User: The target is a dehydratase medium subunit from Aneurinibacillus: MPVLSEKGTGEKVLNDIFAGLEEEGVPFFHIEGAECDVWELGRHAATLSPLDVGIGVGKDGGSAICHIKLARGSPYLFEPASGRTTGQNAARLVKGMPFKKGKGV
The starting minibinder is: QNYSYSSPEIIEVAALLQSVQARLYSINDDDEEGLKRFLKTPEAQRMIRLIKKLKKNGITIDLRGFPKRARKLLEALI

The two are predicted to dock like this:
Amino acid sequence: MPVLSEKGTGEKVLNDIFAGLEEEGVPFFHIEGAECDVWELGRHAATLSPLDVGIGVGKDGGSAICHIKLARGSPYLFEPASGRTTGQNAARLVKGMPFKKGKGV
Amino acid sequence: QNYSYSSPEIIEVAALLQSVQARLYSINDDDEEGLKRFLKTPEAQRMIRLIKKLKKNGITIDLRGFPKRARKLLEALI
Repeated sequence: MPVLSEKGTGEKVLNDIFAGLEEEGVPFFHIEGAECDVWELGRHAATLSPLDVGIGVGKDGGSAICHIKLARGSPYLFEPASGRTTGQNAARLVKGMPFKKGKGV
Repeated sequence: QNYSYSSPEIIEVAALLQSVQARLYSINDDDEEGLKRFLKTPEAQRMIRLIKKLKKNGITIDLRGFPKRARKLLEALI
């Protein structure tokens, strides 16, 4: 699972996303760098993914879960406050499993 | 900072990260000599060179998704 983040993205948000991926047993790698809108990060992450799914994470804590087959590059799921369920649901999208219901936090 | 996520170097390092990570998970993490031997292969060395090149240009690759001992060995090389 590619995870692409903006420079300056908080470690807590990233660690929470990684914990969700780990809990679902999906290997991940993380690239941090060029400033880019979070939707574009998610879209690029999906293009780098052999699993067709990727995660973009913004410095404000927002995230986009993208699938390579989405029309016109719209995110599959956008979360303004990313957490453990972000990583869990990205992994579940790869597996074809039902999403976990996150609280609005 | 001249790199985009569609740059050939980013595409190549993403493919190498996945391939090398899969290989490292197939090696017993207690087999330090096996890990070191694999990390000397051309594929692993190409990945390390790209990680270093990208780091000099403001692109950081985070190894938290790698097996614990393999991660420590890799971090010592980059």
Where do they meet?

Expert: The binder's first helix lies against target F29, I31, L48 and P50, a short binder strand pairs with target H30 to E32, and binder loops reach target H44 and F18. All structures and changes in binding here are predicted, not measured. Each mutant is compared with the parent, the best design so far.

User: Which direction does binding move with A14P/D62H?

Expert: Sharply downward, by prediction, with no reliable pose. In the parent, helical A14 rests on target F29 and L48, and D62 hydrogen-bonds to target H30. Proline may distort the helix, but either mutation could be responsible.

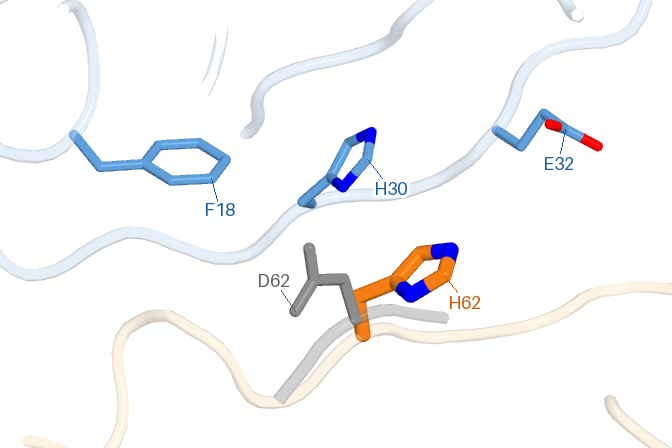
D62H near target F18, H30 and E32, with the old side chain gray, the new one orange and target residues blue. The close-ups each come from a single predicted structure, whose polar contacts are dashed; some don't hold up in repeat predictions, and the text doesn't count them.

User: Is binding enhanced by S6E/Q18S?

Expert: Yes, predicted binding improves, making this the parent. Loop residue 6 goes from grazing target H44 to lying against it, perhaps through glutamate's longer reach. Helical position 18 keeps touching target P50, and binder Y25 gains target P27.

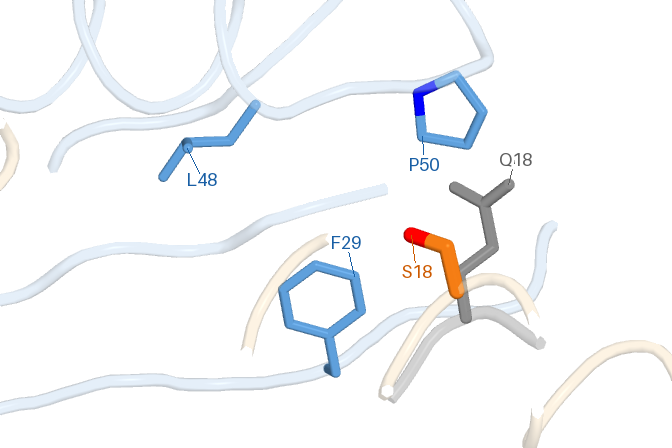
Q18S beside target F29, L48 and P50.

User: Does Q21R/G65I make a better or worse binder?

Expert: A far worse one, computationally, without a dependable pose. The parent's helical Q21 hydrogen-bonds to the target F28 backbone, and loop residue G65 skims F28. Larger side chains may crowd that spot.

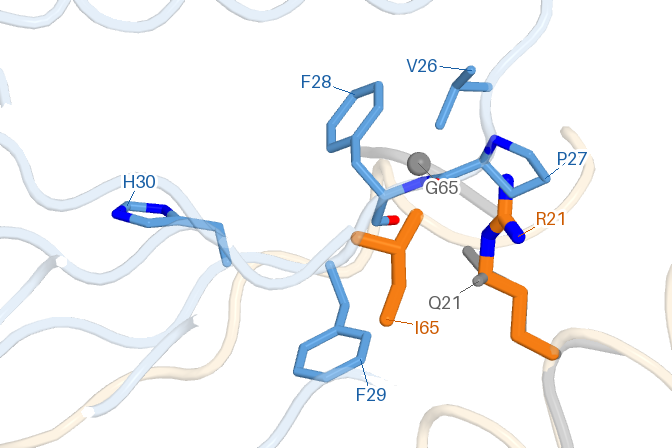
Q21R/G65I laid onto the parent's pose, near target P27, F28 and F29.

User: Is Y25F/R64I a gain or a loss?

Expert: Seemingly neither; predicted binding holds. Helical position 25 still touches target P27. Loop position 64 keeps target F18 and F28 but gives up its salt bridge to target E11 and hydrogen bond to N15, while binder D62 loses one to target H30. Those polar links look dispensable.

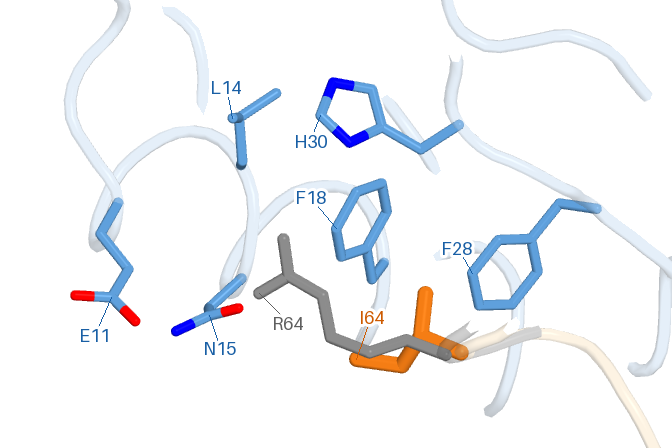
R64I among target E11, N15, F18 and F28.

User: E6L/V13T: gain, loss or wash?

Expert: A predicted loss. Leucine still meets target H44, while helical position 13 loses its faint touch on target I31. Binder Y5 trades target L4, A34 and L41 for E40, and that displacement may be the cost.

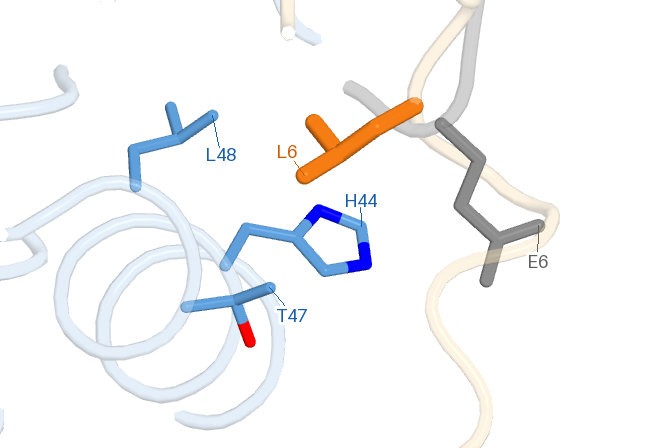
E6L beside target H44, T47 and L48.

User: Where does binding go with E6D/R64K?

Expert: It stays about flat in the prediction. The shorter aspartate only brushes target H44. Lysine keeps target N15, F18 and F28 without the E11 salt bridge, which again seems unnecessary.

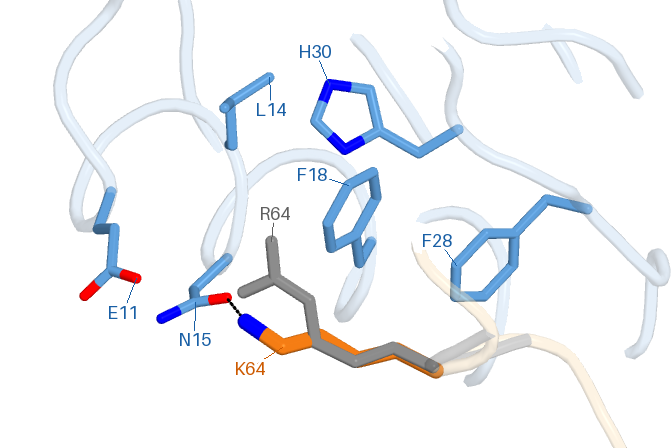
R64K among target E11, N15, F18 and F28.

User: Does Y5T/S18T enhance binding?

Expert: No, predicted binding diminishes. Loop residue Y5 spans target L4, A34, L41 and H44; threonine reaches just L4 and H44, despite hydrogen-bonding to the latter. Binder I59 also loses target A34. Position 18 keeps target P50, so the missing ring is the likelier cause.

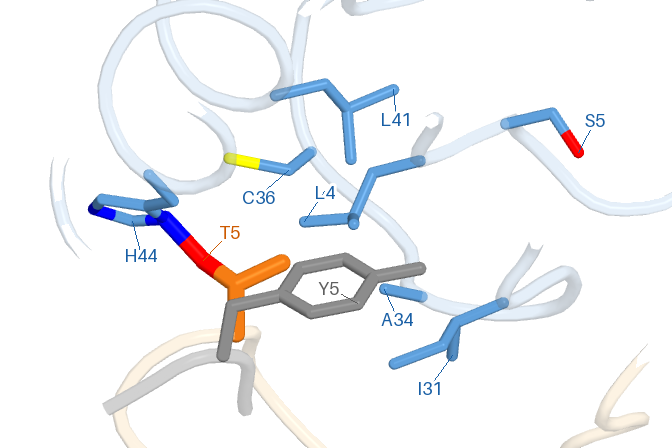
Y5T among target L4, A34, L41 and H44.

User: Is Y5I/R64H a better or worse binder?

Expert: Worse, as modelled. Isoleucine likewise misses target A34 and L41, and binder I59 loses A34. Histidine retains target F18 and F28 without arginine's polar links, a pattern tolerated earlier, so suspicion falls on position 5.

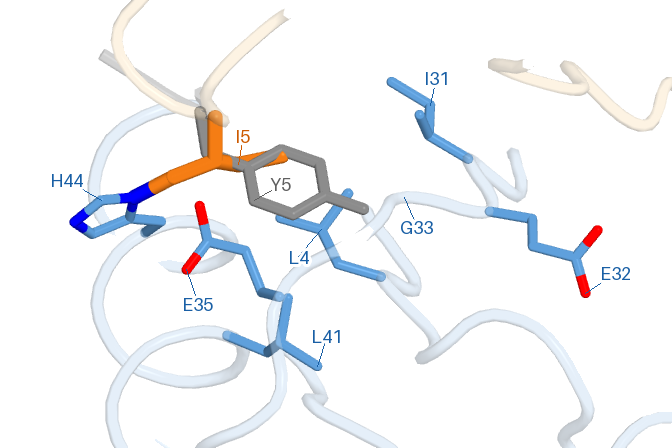
Y5I near target L4, L41 and H44.

User: Does I61Q/G65Y gain or lose?

Expert: It loses heavily in the prediction, and its placement is uncertain. The parent's strand residue I61 packs against target I31. Glutamine makes that greasy contact polar, while tyrosine adds bulk beside target F28; either could hurt.

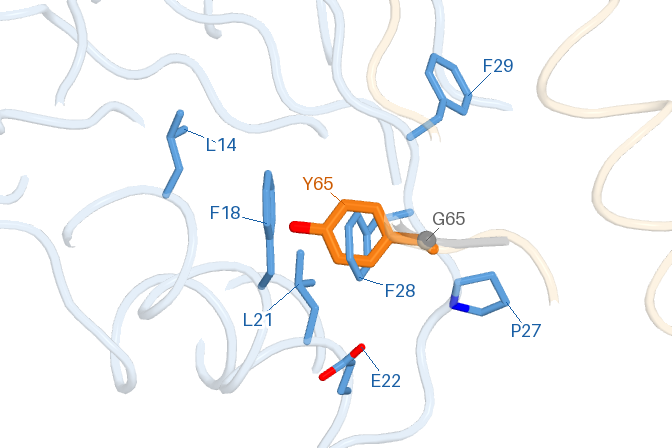
G65Y laid onto the parent's pose, near target F18, P27 and F28.

User: Quick check on L17I/I59V?

Expert: A large predicted loss. Helical position 17 keeps target F29 but loses I31. Loop position 59 leaves target G33 and A34, merely grazing I31 and E32. Binder E6 loses target H44, although I10 gains L48. Even similar hydrophobic shapes apparently fit differently.

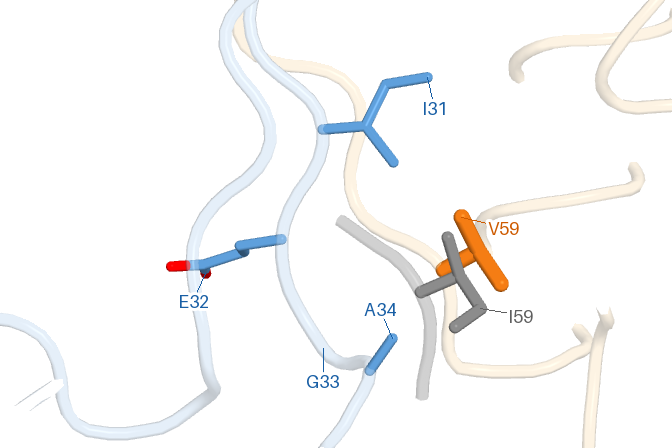
I59V beside target I31, E32, G33 and A34.

User: Which way does Y5D/I61E move binding?

Expert: Steeply downward, by prediction, with no trustworthy pose. Both mutations put charges against hydrophobic surface, around target L4 and L41 for position 5 and I31 for 61, where shedding water is probably costly.

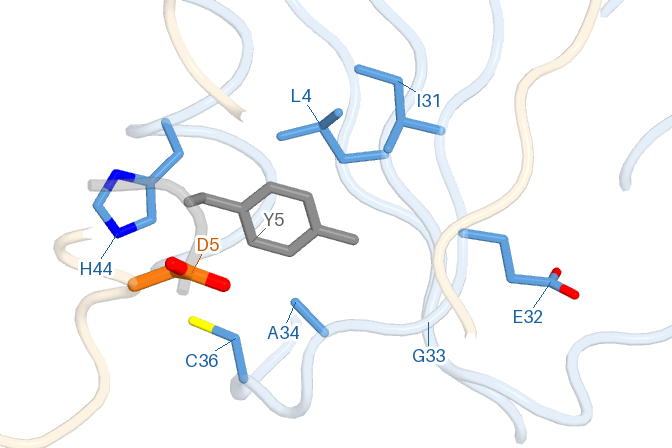
Y5D laid onto the parent's pose, near target L4, I31, A34 and H44.

User: Is binding enhanced by Y5M/I59M?

Expert: No, it is predicted to fall greatly. M5 misses target A34 and L41, and M59 keeps G33 but loses A34. Flexible methionines seem poor substitutes for these shapes.

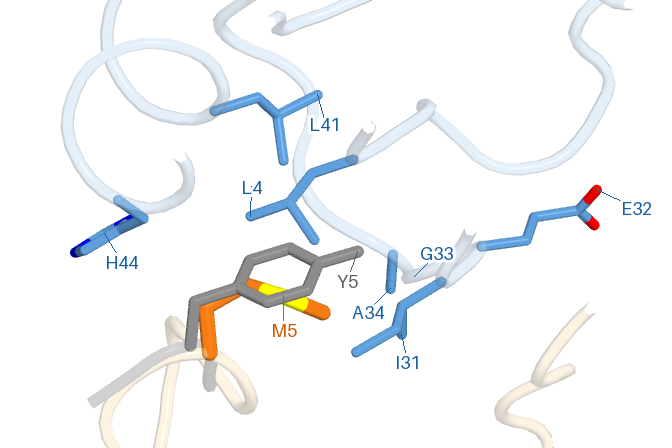
Y5M among target L4, A34, L41 and H44.

User: Better or worse with Y5L/A14F?

Expert: Far worse, computationally. Leucine preserves tyrosine's packing partners, and F14 adds target P2, L4 and I31 to F29 and L48, while binder I59 loses target A34. The contacts hardly explain the drop; phenylalanine might wedge the helix outward.

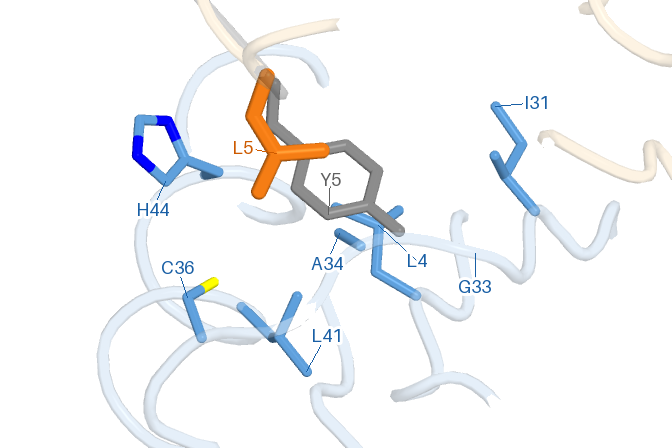
Y5L among target L4, A34, L41 and H44.

User: Is Y25W/R64P a gain or a loss?

Expert: A predicted gain, and the new parent. W25 loses target P27 and has no stable contact. P64 drops arginine's polar links, keeps target F18 and F28 and adds H30, while binder Y5 gains target C36. Proline may stiffen the loop against these rings, though its effect isn't isolated.

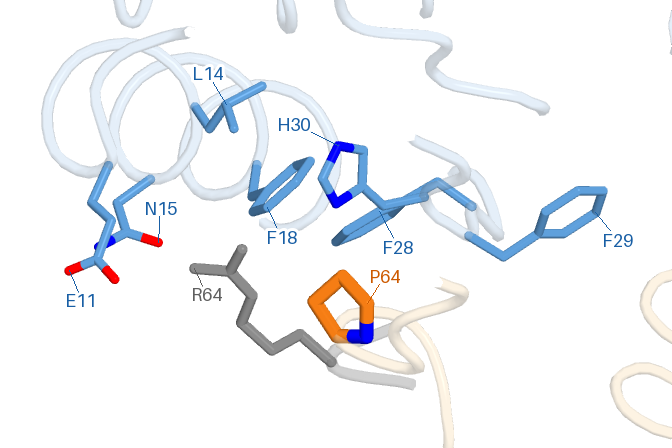
R64P against target F18, F28 and H30.

User: A14V/Q21N: gain, loss or wash?

Expert: Loss, by prediction. Valine still touches target F29 and L48, but the shorter N21 only skims P27 and F28, losing glutamine's hydrogen bond. Binder Y5 also loses its bond to the target A34 backbone.

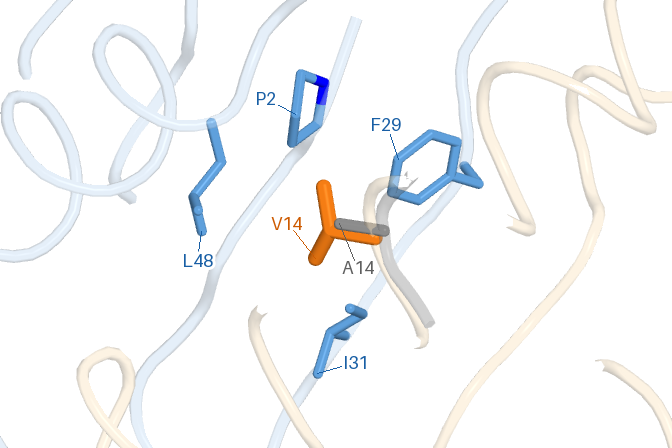
A14V beside target F29, I31 and L48.

User: Which direction with L17F/G65L?

Expert: Far downward in the prediction, leaving no convincing pose. In this parent, L17 rests on target F29, and G65 pairs backbone to backbone with target F28. Either larger side chain could obstruct that close approach.

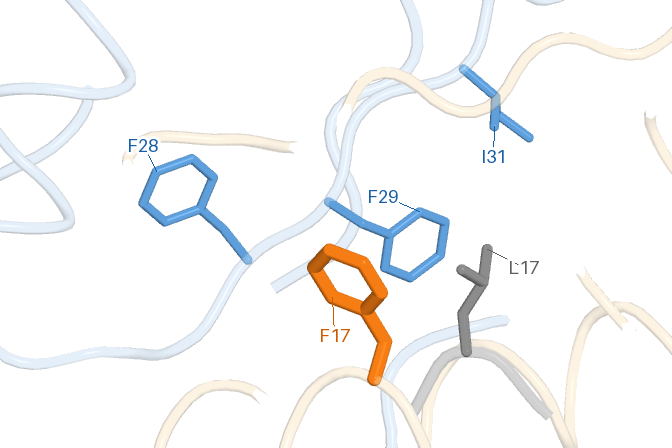
L17F near target F28, F29 and I31.

User: Does I51V/D62E enhance binding?

Expert: Yes, predicted binding rises, so this becomes the parent. Position 51, in the third helix, has no lasting target contact either way. E62 keeps the backbone pairing and packing with target H30 but loses aspartate's extra hydrogen bond. The contacts leave the gain unexplained.

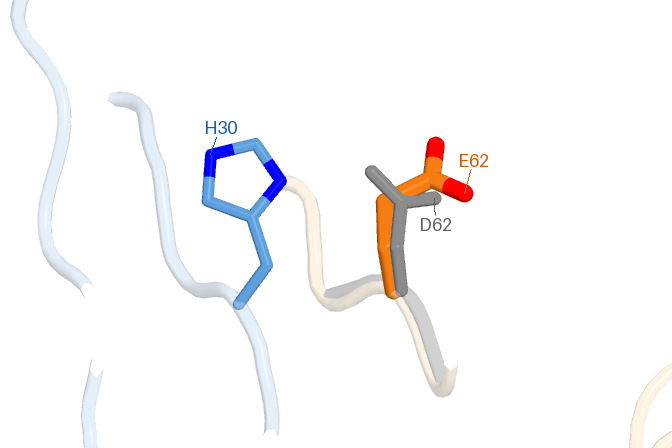
D62E beside target H30.

User: Does I10M/Q21N make a better or worse binder?

Expert: Much worse, as modelled. Helical M10 settles onto target L48, which isoleucine only grazed, and N21 retains target P27 and the F28 hydrogen bond. However, binder I11 loses L48 and Y5 loses target A34 and C36, suggesting a shifted fit.

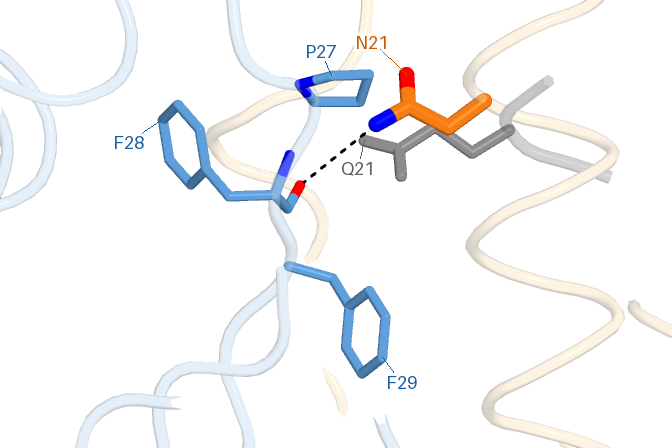
Q21N beside target P27, F28 and F29.

User: Which design comes out best?

Expert: The one carrying S6E/Q18S/Y25W/I51V/D62E/R64P, with a confidently modelled interface and far better predicted binding than the start: QNYSYESPEIIEVAALLSSVQARLWSINDDDEEGLKRFLKTPEAQRMIRLVKKLKKNGITIELPGFPKRARKLLEALI

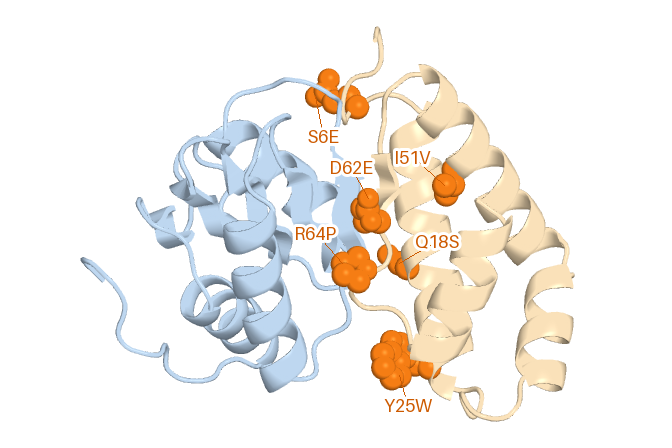
The final complex, target pale blue and binder pale orange, with changed side chains as orange spheres.

User: What does this target want from a binder?

Expert: The predictions favor tyrosine at binder position 5, spanning target L4, A34, C36, L41 and H44, with E6 alongside H44. In the helix, they favor hydrophobic I11, small A14 and L17 over target L48 and F29, with Q21 reaching the F28 backbone.

They also favor I59 on target G33 and A34, I61 on I31, and backbone pairing from binder T60, E62 and G65 to target E32, H30 and F28. Position 64 tolerates varied side chains that cover target F18 and F28, with proline in the best design and no salt bridge needed.

They disfavor replacing Y5, adding bulk at 14, 17 or 65, reshaping 59, changing Q21 or making 61 polar. Since mutations come in pairs, each of these preferences is an inference.